The starting design is a 73-residue helical minibinder set against a toxin from Actinomycetaceae, possibly one domain of that protein.

Target: MAELYIFRSALKHGCSEEDIEKAFFGAVCEIVEQPDPRKVIRLGFDTVGRLLEVGAIVEEDIRVFHAMKARTRYVEEAERRK

Starting design: HQARLILIYLRRFARNQPEEFKSYAESLTASEKAKRATYNGVKSQAMEDFGASEEEADKIAKEHVAILEEAAQ

The predicted pose of the binder on its target:
Amino acid sequence: MAELYIFRSALKHGCSEEDIEKAFFGAVCEIVEQPDPRKVIRLGFDTVGRLLEVGAIVEEDIRVFHAMKARTRYVEEAERRK
Amino acid sequence: HQARLILIYLRRFARNQPEEFKSYAESLTASEKAKRATYNGVKSQAMEDFGASEEEADKIAKEHVAILEEAAQ
Repeated sequence: MAELYIFRSALKHGCSEEDIEKAFFGAVCEIVEQPDPRKVIRLGFDTVGRLLEVGAIVEEDIRVFHAMKARTRYVEEAERRK
Repeated sequence: HQARLILIYLRRFARNQPEEFKSYAESLTASEKAKRATYNGVKSQAMEDFGASEEEADKIAKEHVAILEEAAQ
């Protein structure tokens, strides 16, 4: 499996590394922000049942640069693309 | 309501990854303390981030826990 690296910028909003890992690998939705390098926003649930938005660059490794409780914008964007 | 999308996505998790969801649900409903934490977290998110009223957020959080309890059986 690809290695997951969580950058300091992803920890700014109080999400633990465990929550980020849970939400990213169990994601229910993915928005591709940029195809190359592949930059995605994933929506997934944390260890206490809250929905998170997790931003990552996905290459050989997964580099998480953003995580916080999901805001409506990405939830709305995900629904619009369906 | 936009806050109800939380429940739609929870049900999607259950459909997409049923084995992982069962394990997740078991973890979050393993004790009264775990269930209360889940309820509180979902209620808070529904109100603070999705604009639900307290009454609506309570209903969403209760339904969220109920979905997890059903899957954990």

The binder's first helix lays L5, Y9, L10 and F13 across a hydrophobic patch that includes target V28, F45, L51 and V75. From the second helix, Y24 hydrogen-bonds to the target's backbone, and from the third, E48 and D49 form salt bridges with target K69. All structures and outcomes here are computed predictions, and real binding may differ.

## Trial 1

Q: What does Q45Y, in the binder's third helix, do?

A: The design ranks lower. Tyrosine keeps glutamine's hydrogen bond to the backbone of target L51, adds one to A70, and rests against R50 and K69. These added contacts do not explain the drop.

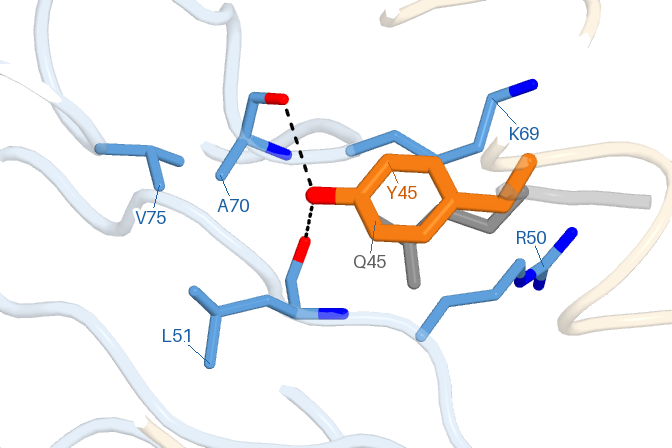
Q45Y, with the old side chain gray, the new one orange, and target R50, L51, K69, A70 and V75 blue. Only one of the repeated predictions is pictured each time, with dashes for its possible hydrogen bonds; the text counts only contacts that most of the models share.

## Trial 2

Q: How do D49L and F50A fare in the same helix?

A: The ranking is about unchanged, and neither is kept. Binder position 49 trades its salt bridge with target K69 for contact with R71, T72 and V75, while alanine gives up most of phenylalanine's packing. Leucine may be covering for the missing ring.

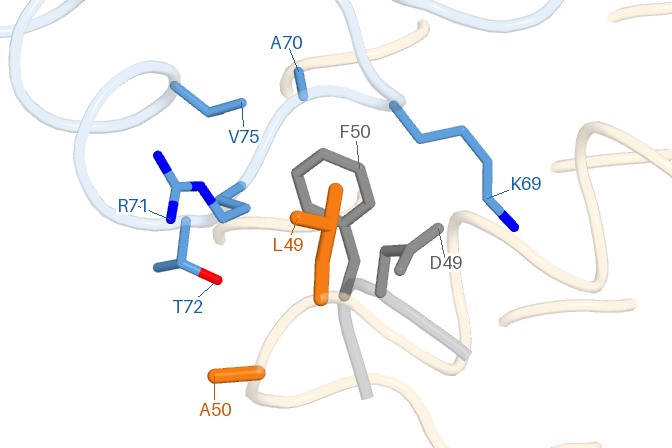
D49L and F50A beside target K69, A70, R71, T72 and V75.

## Trial 3

Q: What if L28H, in the second helix, comes with D49K?

A: This pair ranks far lower. Binder L28 had grazed target T47, V48 and G49, and D49 had paired with target K69. The mutant cannot be placed reliably, so repulsion between the two lysines is only a guess.

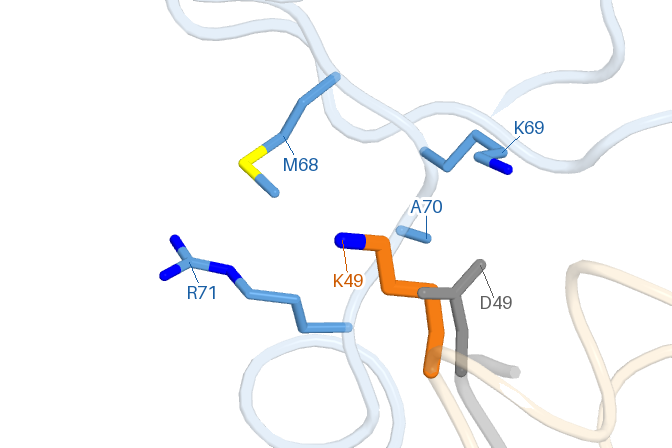
D49K near target M68, K69, A70 and R71.

## Trial 4

Q: How does S27K, in the second helix, compare?

A: It ranks higher and becomes the working design. Serine made no lasting contact, and lysine sits near the like charge of target K22, which hardly explains a gain. The benefit may be indirect: binder E20 now forms a salt bridge with K22, and binder Y24 shifts from target F45 to T47.

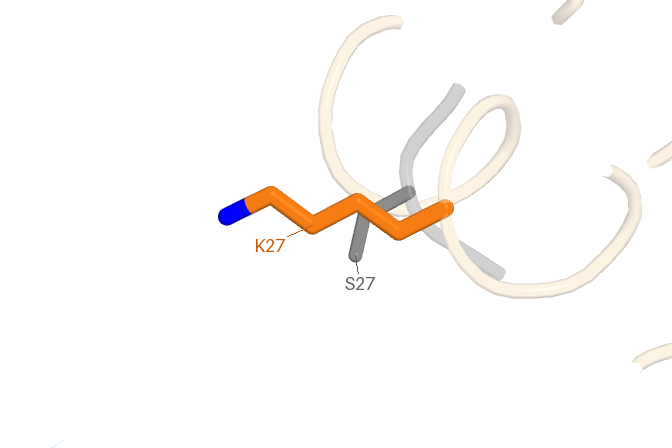
S27K, with no target residue near enough to show.

## Trial 5

Q: What happens with E20L and L28F in that helix?

A: The design ranks far lower. Leucine loses the salt bridge to target K22, and phenylalanine extends position 28's contact from target V48 to T47. Binder Y24 also loses its hydrogen bond to the backbone of target G49. The larger ring may be displacing it, but neither mutation is tested alone.

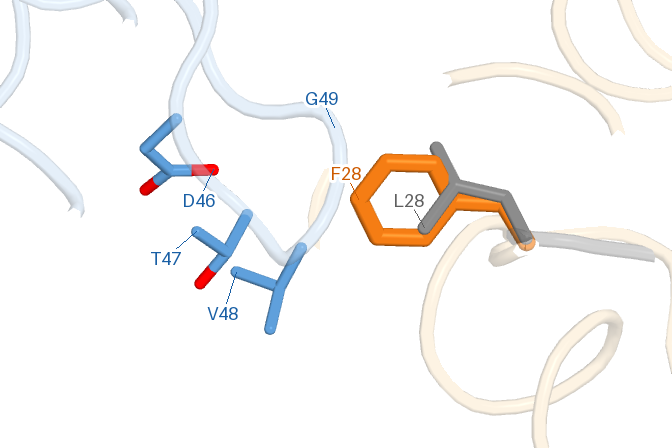
L28F beside target D46, T47, V48 and G49.

## Trial 6

Q: And L5K in the first helix, with Q45E in the third?

A: Together they rank far lower. Lysine still lies on target V75 and E79, and glutamate keeps the backbone bond to target L51 while reaching R50, so the contacts explain little. One possibility is the cost of partly shielding new charges from water.

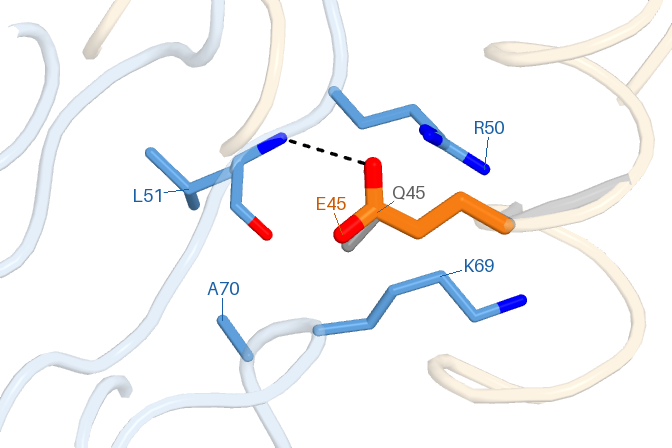
Q45E among target R50, L51, K69 and A70.

## Trial 7

Q: Where do L10M and Y24E leave the design?

A: It ranks far lower. Methionine touches target F45 as leucine did. Glutamate gives up tyrosine's hydrogen bonds to the backbone of target D46 and G49 and pairs with K22, which loses its bridge to binder E20. Losing those backbone anchors is a plausible cause, though L10M may contribute.

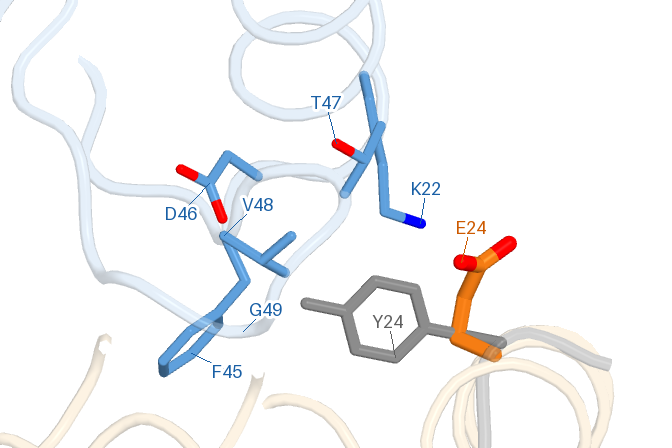
Y24E with target K22, F45, D46, T47 and G49.

## Trial 8

Q: What comes of I6R in the first helix and F50Y in the third?

A: The ranking holds about level, and the working design stays. Arginine exchanges isoleucine's contact with target F45 for a backbone bond to G49. Tyrosine preserves phenylalanine's packing and bonds to the backbone of target A70. Losses elsewhere, including binder F13's contact with target F45, may offset these gains.

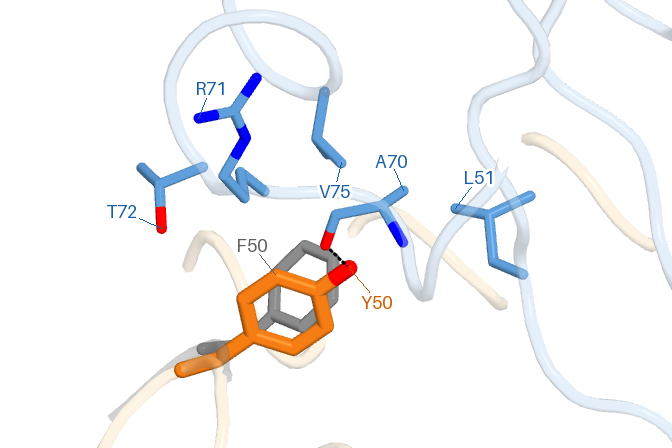
F50Y against target L51, A70, R71, T72 and V75.

## Trial 9

Q: What about Y9M in the first helix, with Q17T in the following loop?

A: The pair ranks higher, and both mutations are carried forward. Methionine lacks tyrosine's hydrogen bond to target E79 but still lies against V28, F45, L51 and V75. Threonine drops glutamine's faint contact with target F25 and G26. A flexible hydrophobic chain may fit the patch more easily than a ring, although the loop mutation could share the credit.

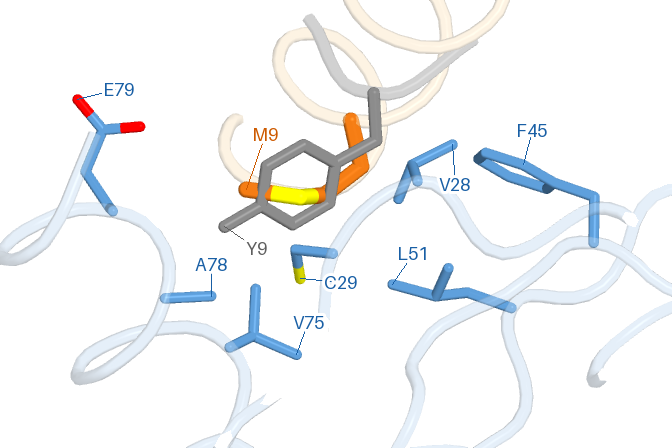
Y9M amid target V28, F45, L51, V75 and E79.

## Trial 10

Q: How does Q45Y fare when paired with R12Y in the first helix?

A: The result ranks lower. Binder R12 had packed against target V28 and bonded to its backbone, whereas tyrosine leans on target K82. Binder Y45 adds the same contacts as before. Since Q45Y alone also ranks lower, the drop cannot be pinned on R12Y.

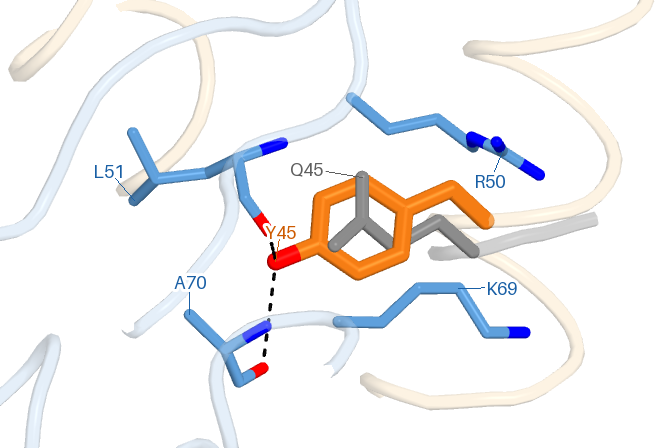
Q45Y next to target R50, L51, K69 and A70.

## Trial 11

Q: What do G41D and D49V do in the third helix?

A: They rank far lower. Aspartate meets target R50, which glycine only brushed, and valine abandons the salt bridge with target K69 to touch R71. The lost bridge alone is a weak explanation, since trial 2 tolerates that loss. Valine's poor fit to helices or the added aspartate might matter.

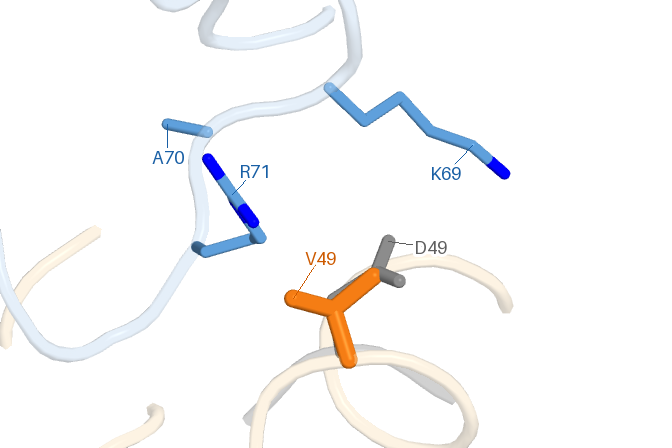
D49V near target K69, A70 and R71.

## Trial 12

Q: Suppose M9F and E20F are made together?

A: That design ranks far lower. Binder F9 spreads further over the patch than methionine, reaching target C29, L43 and A78 but leaving E79. Binder F20 only skims target K22, and the salt bridge is gone. A rigid ring at position 9 may fit less comfortably, consistent with trial 9, but the two effects cannot be separated.

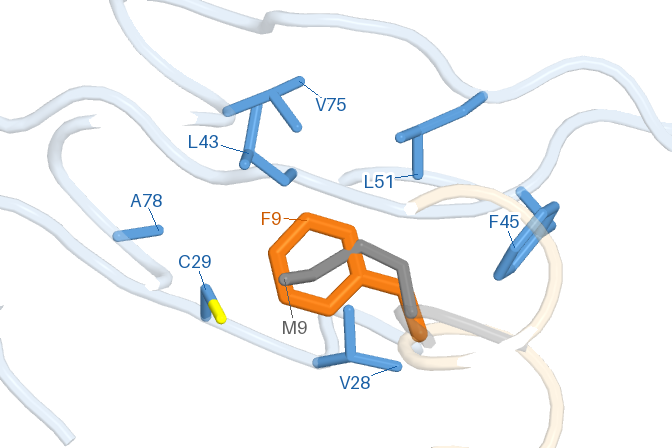
M9F amid target V28, C29, L43, F45, L51, V75 and A78.

## Trial 13

Q: How do Q2K and F13Y, both in the first helix, compare?

A: They rank higher and join the working design. Lysine rests on target T72, where glutamine had only a glancing contact with E76. Tyrosine retains the ring's packing on target V28 and F45 and adds a hydrogen bond to K22, while binder N16 gains one to the backbone of target V28. A hydroxyl seems suited to this polar rim, though either mutation could be responsible.

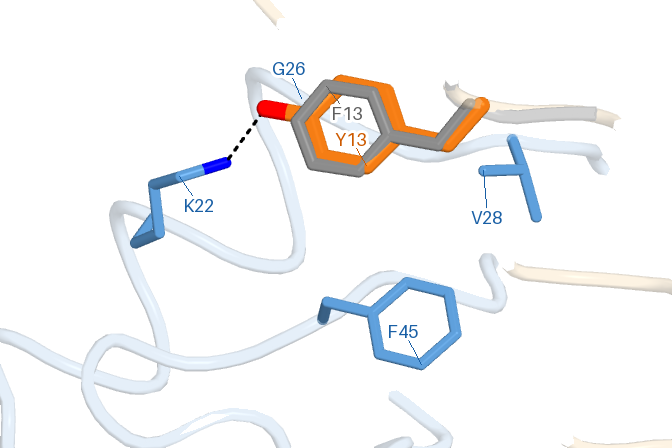
F13Y with target K22, G26, V28 and F45.

## Trial 14

Q: What does E20M do by itself?

A: The design ranks about the same, and the mutation is not kept. Methionine loses the salt bridge to target K22 and merely grazes F25 and G26. That bridge therefore looks dispensable here, which casts more suspicion on L28F and M9F in the earlier pairs.

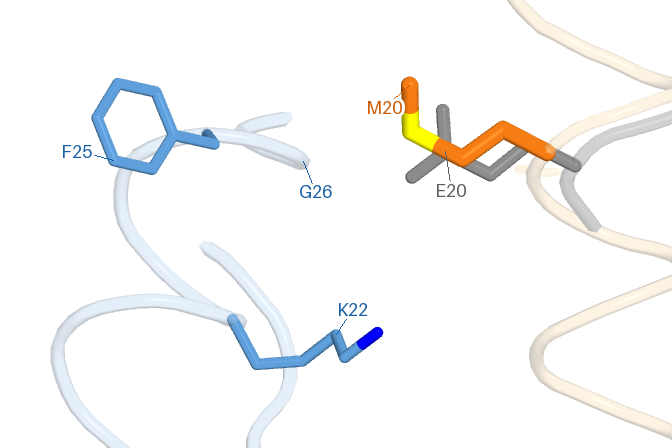
E20M near target K22, F25 and G26.

## Trial 15

Q: And L28N alone, in the second helix?

A: This one ranks lower. Both side chains make only light contact with target T47 and V48, but binder Y24 loses its packing on target F45 and its backbone bond to D46. Leucine may help hold that tyrosine in position.

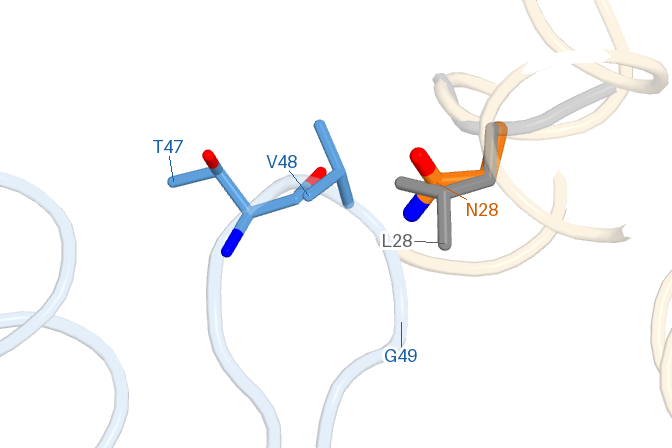
L28N beside target T47, V48 and G49.

## Trial 16

Q: What follows from L10T in the first helix?

A: The mutant ranks lower. Leucine sat against target F45, which the shorter, more polar threonine scarcely reaches. Binder N16 and Y24 each lose a bond to the target's backbone too. Thinner hydrophobic packing may be loosening the surrounding interface.

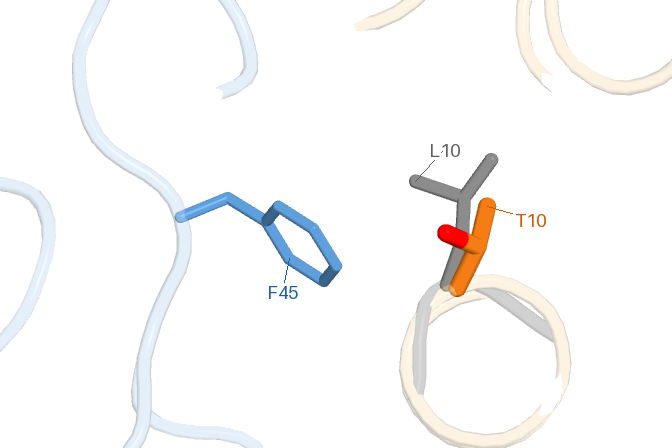
L10T next to target F45.

## Trial 17

Q: How does K59S, in the fourth helix, fare?

A: The ranking is essentially unmoved, and lysine stays. Neither side chain makes a stable contact with the target, which probably accounts for the indifference.

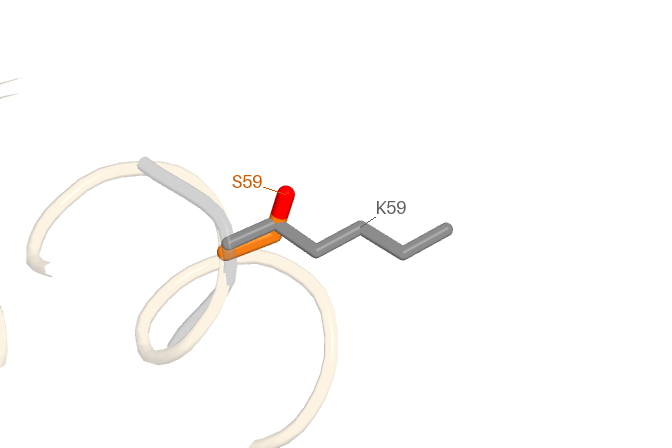
K59S, with no target residue close enough to draw.

## Trial 18

Q: What happens with L10S and R12H in the first helix?

A: The pair ranks far lower. Serine still touches target F45, but offers much less hydrophobic surface than leucine. Histidine stays on target V28 and replaces arginine's salt bridge to E79 with a hydrogen bond. Either could contribute, and the serine echoes the polar substitution in trial 16.

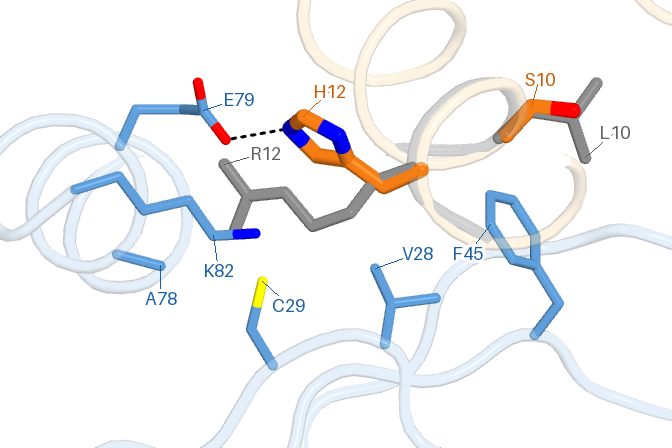
R12H and L10S with target V28, F45, E79 and K82.

## The final design

The best design is the one from trial 13, carrying Q2K, Y9M, F13Y, Q17T and S27K. It ranks far higher than the start, and its interface is predicted with confidence.

Final design: HKARLILIMLRRYARNTPEEFKSYAEKLTASEKAKRATYNGVKSQAMEDFGASEEEADKIAKEHVAILEEAAQ

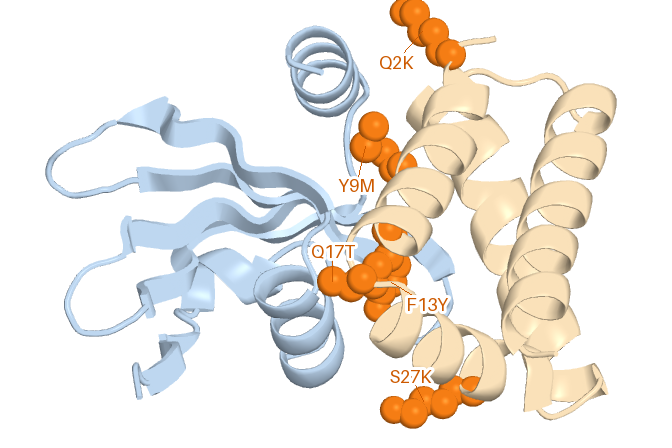
The final complex, with the target pale blue, the binder pale orange, and side chains that differ from the start as orange spheres.

The predictions favor a helix that covers target V28, F45, L51 and V75 with hydrophobic side chains: leucines at binder positions 5 and 10, methionine at 9, and tyrosine at 13, whose hydroxyl reaches target K22. Around that core, binder Y24 and Q45 hydrogen-bond to the target's backbone, with L28 apparently supporting Y24. At the edges, binder R12 pairs with target E79, and binder E48 and D49 with target K69.

Binder positions 20, 50 and 59 show some latitude. The clearest things to avoid are small polar replacements for L10 or L28 and tyrosine at 45. Paired mutations also caution against a ring at 9 and new charges at 5, 24 or 45. For predicted binding to this target, a comfortable hydrophobic fit and intact backbone hydrogen bonds appear to matter more than extra contacts.